The target is D-arabinitol 2-dehydrogenase (ribulose-forming) from leotiomyceta, possibly a single domain of it.

Target sequence: MTAQAVAKEMIRHGRGGSIAIIASMSGTVANRGLICSAYNASKAGLIQLARNLASEWGPHGIRVNTLSPGYIVTAMVEALFEQYPDRRRDWPTQNMLGKLSKPEEYRGAAVFLISDASSFMTGSDMRIDGGHAAW

Starting minibinder: LTEEEKKKLGNVEFYYDEEYLSPDNPPHVIIEVDYKTKKIILESNDLEMFRVWARIIYDAYPEILEAIQ

Backbone model:
Amino acid sequence: MTAQAVAKEMIRHGRGGSIAIIASMSGTVANRGLICSAYNASKAGLIQLARNLASEWGPHGIRVNTLSPGYIVTAMVEALFEQYPDRRRDWPTQNMLGKLSKPEEYRGAAVFLISDASSFMTGSDMRIDGGHAAW
Amino acid sequence: LTEEEKKKLGNVEFYYDEEYLSPDNPPHVIIEVDYKTKKIILESNDLEMFRVWARIIYDAYPEILEAIQ
């Protein structure tokens, strides 16, 4: 399934809607010390895709934005830190805030992007990465 | 999410299909809201991201309903 199928319904209704695509800070910056070029290119592609869709669907009242998280502590990341303990120490230092994010820290951004609180926002990338990509 | 937790999200549809992962369909999560029907769609082709964002939507569901009224 693609966003095109949902957008066609929104256009048919004429009432608009909002689409948030989850990208990554990796779509904006290279990851020092990691070999992940295809992943980074794909995330940059999502950010650009949102711009193009926003342009194409904006006349129909459909907003399209990306949300770009930084490092998120998940069960898989915790398992990774057991295998590579140096990363547990080093990854937080790559963020201005000195810590890694938790999934719940993205809740407000998701609500903002899909609601009328962001009514004039489209084609934008909302980066929430603890400062990682800005220094 | 459990099936019981998914039932509590009556306006949310979840779509996951790992088999669509390709160079033309990279890992993604998409959240879509139709303002007329108030239908919310979470779609992904990556299991880890799907689980993370499904939990976020579940936890935020009351706020989302309020915000899209």

All structures and outcomes here are computed predictions, and none has been tested by experiment.

Design 1 makes E32D+Y35P+E63N in the starting binder, which serves as the template, and the predicted effect is negative. Binder Y35, in a loop after the second strand, hydrogen bonds to target R63 and to the backbones of G16 and I114. Proline, which lacks both a hydroxyl and a backbone NH, keeps none of these bonds. The shorter binder D32 loses target V6, and N63 gives up the salt bridge to target R107. The broken backbone pairing is a plausible cause, though no mutation is isolated.

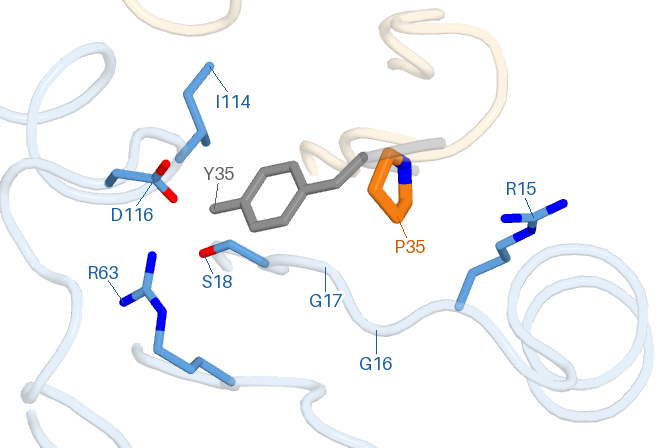
Y35P near target G16, R63 and I114, with the old side chain gray, the new one orange and target residues blue. These views use one predicted model apiece and draw its polar contacts as dashes; the text follows the consensus of the predictions, so the two can differ.

Design 2, V33M+Y35S+W53I, is predicted to be harmless, and the template stays. Binder M33 still pairs with target S18 and rests against I114. Serine at 35 sheds the tyrosine's side-chain contacts but preserves the backbone bond to target G16. On the binder's second helix, I53 retains target I22 while losing L67 and Y106. In this combination, neither aromatic ring seems essential.

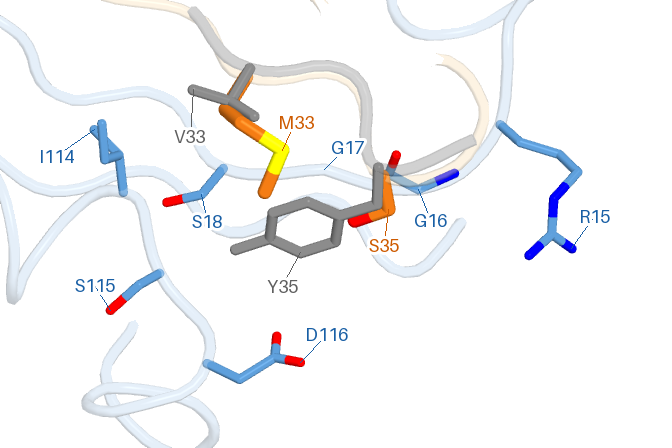
Y35S and V33M beside target G16, S18 and I114.

With E32V+Y35D+E48Q in design 3, computed binding holds level, so nothing is carried forward. Binder V32 touches target A3 in place of V6, and Q48 stays against target M76 without the hydrogen bond to T74. Binder D35 brings a negative charge close to target D116 but keeps its backbone bond to G16, which may matter more.

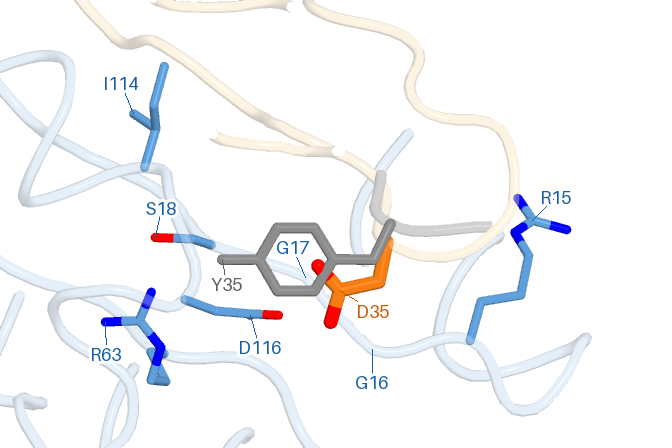
Y35D with target G16, R63 and D116.

Design 4 tries P26M+E32Q+I41T, and the predicted effect is neutral. Binder M26 meets target S42 as proline does, and Q32 adds target A3, while the smaller T41 only grazes target V6. Binder D34 and E43 gain hydrogen bonds to target H13 and the A3 backbone, respectively. Gains and losses may offset each other, and the template is unchanged.

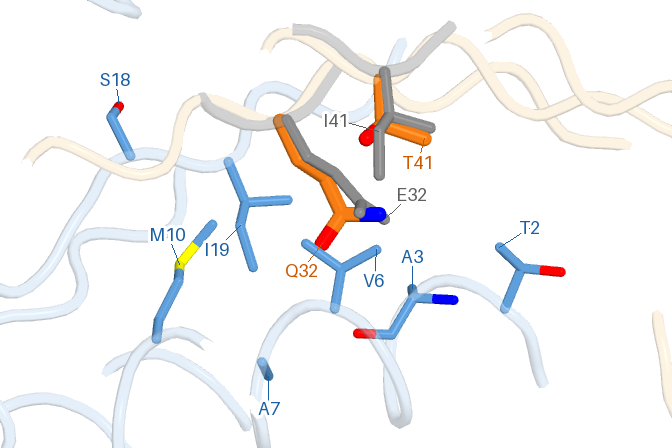
E32Q and I41T near target A3, V6 and I19.

Design 5, G10P+H28V+I41F, is predicted to be helpful and becomes the template. Binder position 10 lies in a loop with no lasting target contact before or after. Binder V28 sits against target L46 as histidine does, and F41, on the third strand, loses the contact with target V6. These contacts do not explain the gain. Proline might stiffen the loop, and valine might better suit a leucine neighbor, but the mutations are only tested together.

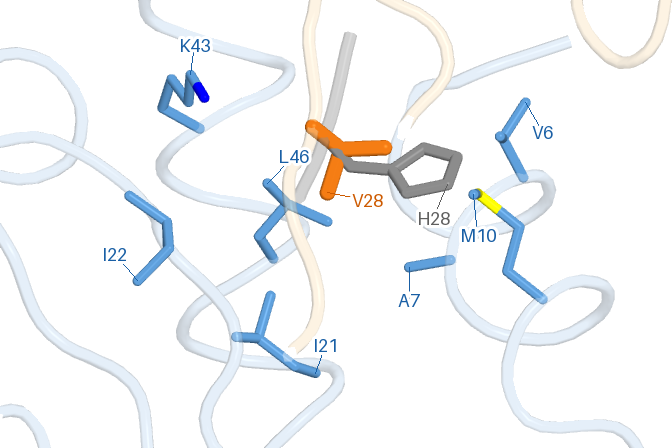
H28V with target I21, K43 and L46.

Computed binding goes down in design 6, P26L+Y35T+E48W. Binder L26 keeps target S42 and trades A3 for L46. Binder T35 remains paired with target G16 but loses R63 and I114, while W48 touches target M76 without glutamate's hydrogen bonds to T74 and the M76 backbone. Earlier designs tolerate similar losses at 35 and 48, so the cause may be their combination or the new side chains themselves.

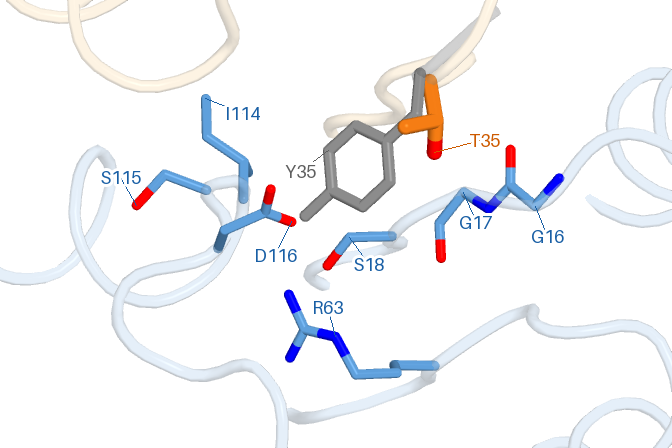
Y35T beside target G16, R63 and I114.

The single mutation I30V in design 7 is predicted to be harmless, though it is not adopted. On the binder's second strand, valine keeps target I21 but no longer reaches A7 or I11. That extra reach appears dispensable.

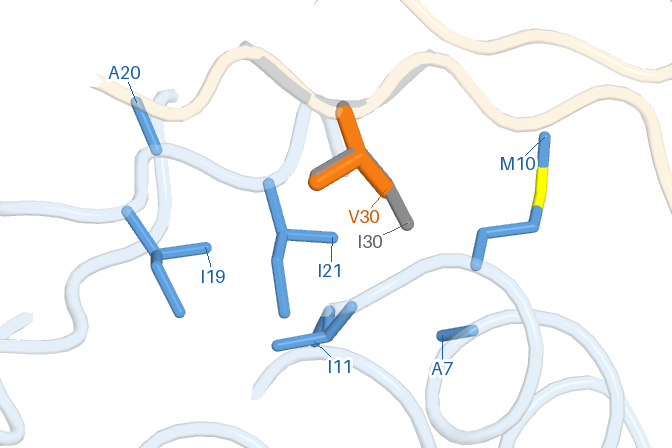
I30V with target A7, I11 and I21.

Design 8 makes I31E, and computed binding goes down sharply. In the template, binder I31 pairs with the backbone of target A20 and lays its side chain against I114. The variant cannot be placed reliably on the target, so its contacts are unknown. The likely problem is the cost of burying a charge among nonpolar side chains.

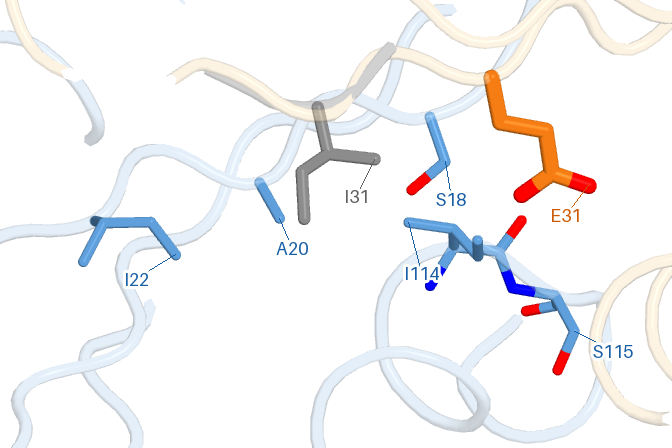
I31E laid onto the template's pose, near target A20, I22 and I114.

For I31Y, design 9, the predicted effect is neutral and isoleucine stays. Binder Y31 preserves the backbone bond to target A20, and its ring lies against A20 and A110 instead of I114. Taken with the glutamate result, this suggests that the site accepts a larger side chain if it offers a nonpolar surface.

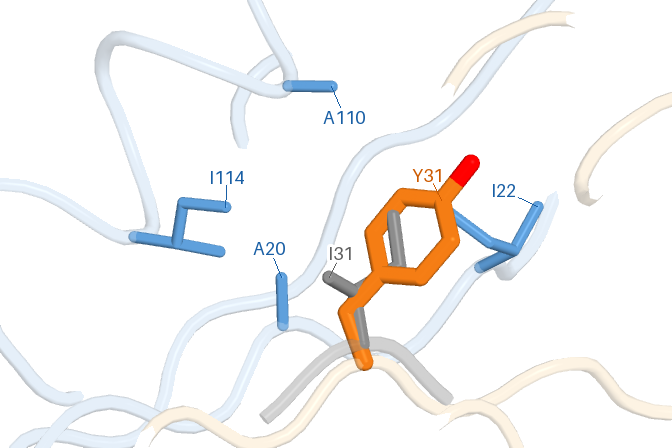
Y31 from the I31Y mutation among target A20, A110 and I114.

P27E leaves computed binding about the same in design 10 and is set aside. This binder loop position loses its contact with target Y39 but keeps its backbone hydrogen bond to K43, an interaction that does not require proline.

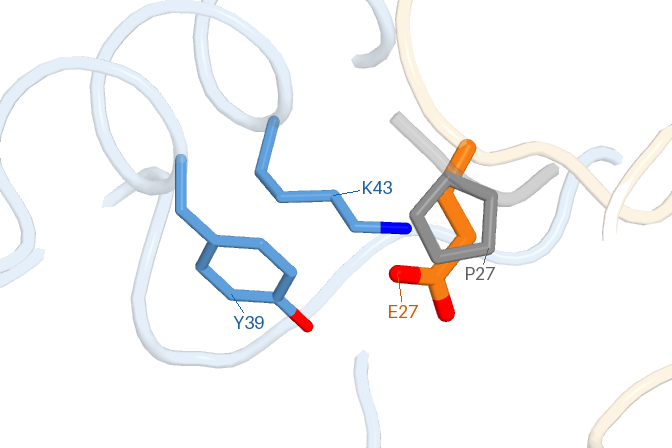
P27E next to target Y39 and K43.

Design 11, E63D, is predicted to be harmless, and the template stands. The shorter acid on the binder's second helix loses the salt bridge to target R107 and only brushes V111. The bridge therefore seems to add little, which makes it a less likely cause of the decline in design 1.

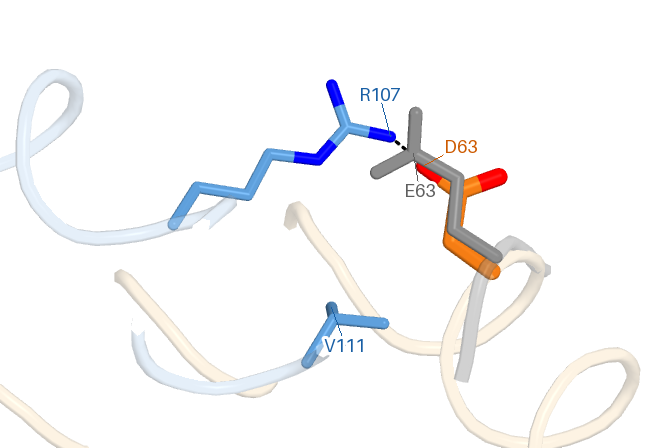
E63D near target R107 and V111.

The predicted effect of V33L+S44N+I64A, design 12, is strongly negative. In the template, binder V33 and I64 both contact target I114, while S44, on the third strand, just skims target M10. The variant yields no trustworthy complex. Since methionine is tolerated at 33, extra size there is an incomplete explanation. Alanine at 64 may leave I114 poorly covered, but leucine's shape or the asparagine could also be responsible.

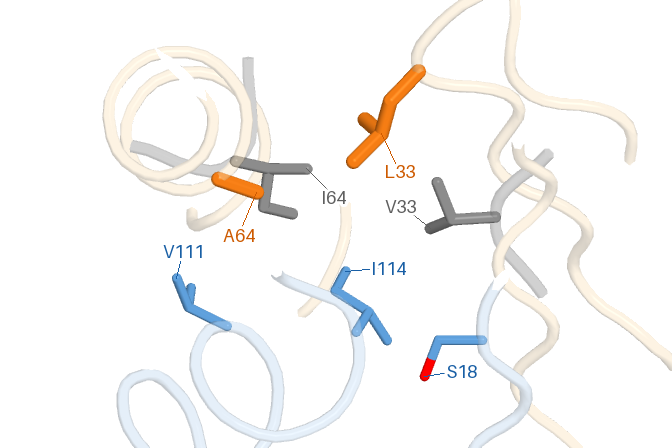
V33L and I64A laid onto the template's pose, with target S18, V111 and I114.

Design 13, N25D+Y35K+W53A, is predicted to be harmful. Binder D25 loses the loop's contact with target V6. Binder K35 keeps the backbone bond to target G16 and exchanges the tyrosine's contacts for a salt bridge to D116. Binder A53 reaches none of target I22, L67 and Y106. Isoleucine at 53 still touches I22 and is tolerated, so emptying this hydrophobic site is a reasonable suspect.

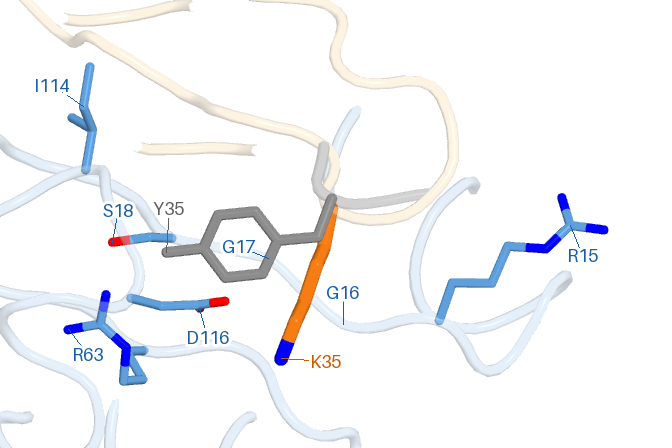
Y35K with target G16, R63 and D116.

With V33I+E43R+I56K, design 14, computed binding goes down. Binder I33 keeps its contacts with target S18 and I114, while R43, on the third strand, loses target M10. On the second helix, binder K56 retains target P103 but shifts from R107 to Y106. A positive charge replacing a nonpolar neighbor of R107 could be unfavorable, although it is not tested alone.

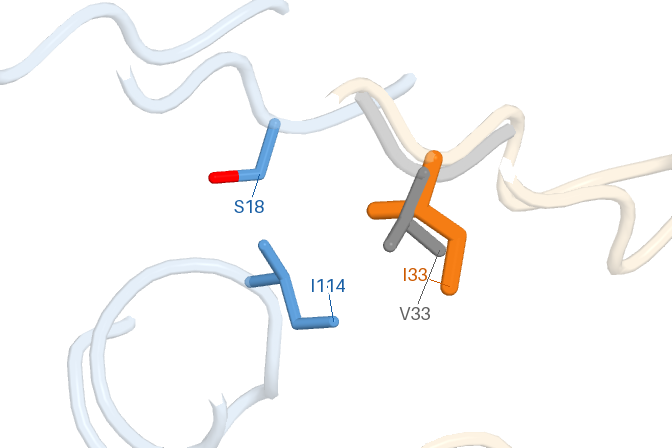
V33I beside target S18 and I114.

Design 15 combines Y20W+F41L+E43R, with a neutral predicted effect and no change of template. Binder W20, in a loop, gains a hydrogen bond and side-chain contact with target T2. Binder L41 grazes target V6, and R43 again loses target M10. Arginine is tolerable in this setting, which points tentatively to the other mutations in design 14.

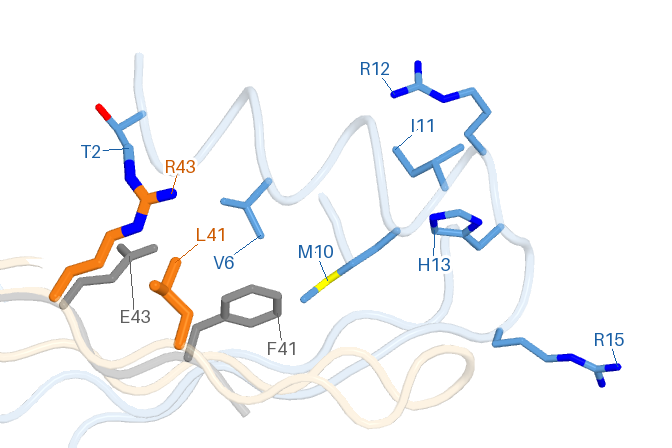
E43R and F41L near target T2, V6 and M10.

Y20L+D34Q+V52M, design 16, is predicted to be very harmful. In the template, binder Y20 only skims target E9, D34 lightly touches target R15 and G16, and V52 sits against target P103. No dependable placement emerges for the variant. Methionine may crowd the binder's helix against P103, but these modest contacts do not explain so large a drop.

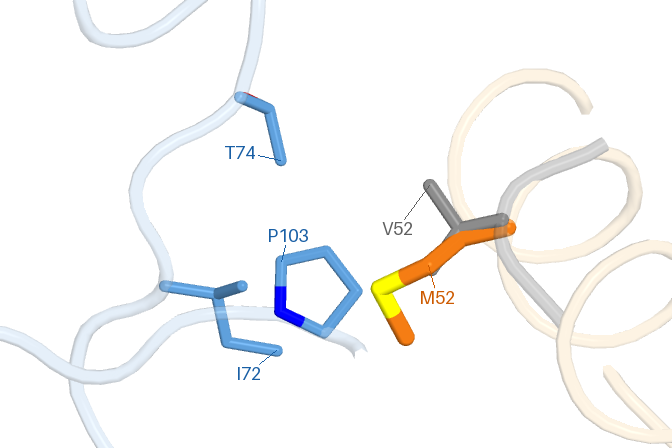
V52M with target I72, T74 and P103.

In design 17, L21I is predicted to be harmless and is not kept. Neither side chain at this binder loop position makes lasting contact with the target, consistent with a conservative swap making little difference.

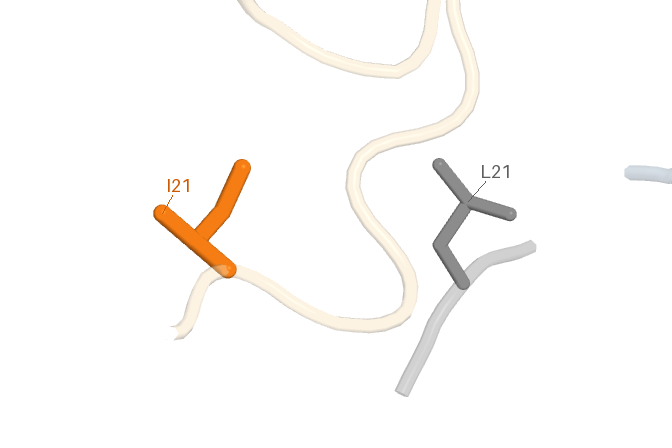
L21I with the old binder laid onto the new pose and no target residue close enough to draw.

Design 18 makes L42F, and computed binding goes up, making it the template. Neither leucine nor phenylalanine at this third-strand position holds a contact with the target. Elsewhere, binder D34 gains target H13, Y35 regains target S18, and M49 gains target I22. The effect is presumably indirect, perhaps through packing within the binder that adjusts how its strand and helix meet the target.

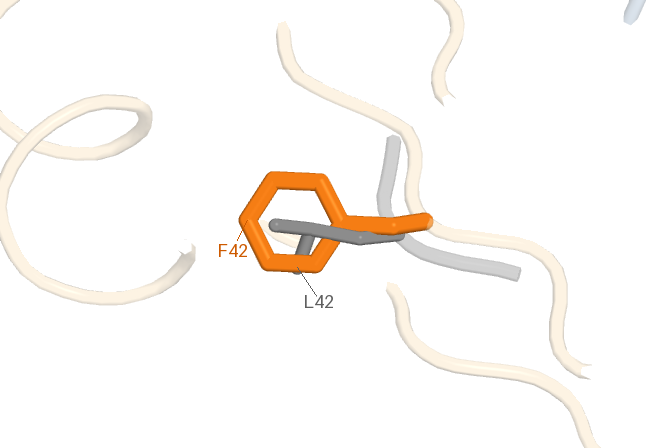
L42F, with no target residue close enough to draw.

The best design is design 18, which carries G10P+H28V+I41F+L42F. Its predicted binding is far better than that of the starting binder, and its interface is modeled with confidence.

Final minibinder: LTEEEKKKLPNVEFYYDEEYLSPDNPPVVIIEVDYKTKKIFFESNDLEMFRVWARIIYDAYPEILEAIQ

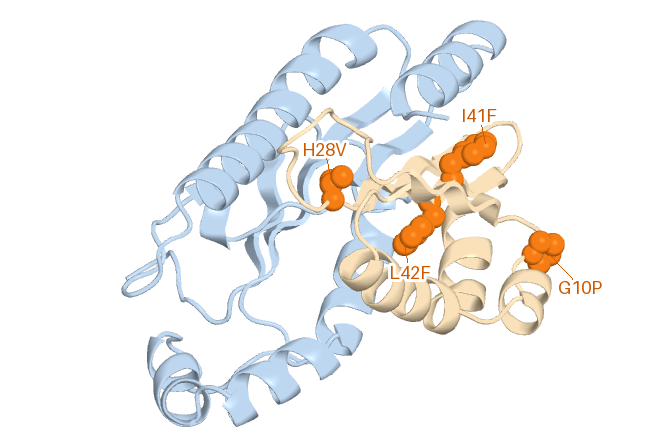
The final complex, with the target pale blue, the binder pale orange and side chains that differ from the start as orange spheres.

The predictions favor a binder that extends the target's sheet, with the backbones of binder 29, 31, 33 and 35 bonding to target I22, A20, S18 and G16. Position 31 needs a largely nonpolar side chain, such as isoleucine or tyrosine. Valine or methionine suits 33, whereas leucine and isoleucine appear only in designs that fare worse. Tyrosine at 35 adds hydrogen bonds, though serine and aspartate are tolerated in some combinations.

Alongside the strand, the models favor hydrophobic side chains on the binder's second helix: V52 and I56 against target P103, tryptophan or isoleucine at 53 against target I22, and I64 against target I114. The evidence for these comes from combined mutations. Binder 27 and 30 and the salt bridge from 63 leave room for variation. The predicted gains come from P10, V28 and F41 as a group and from F42 alone, so positions away from the target deserve attention too. The clearest thing to avoid is an acid at binder 31, followed less certainly by proline at 35, alanine at 53 or 64, methionine at 52 and lysine at 56.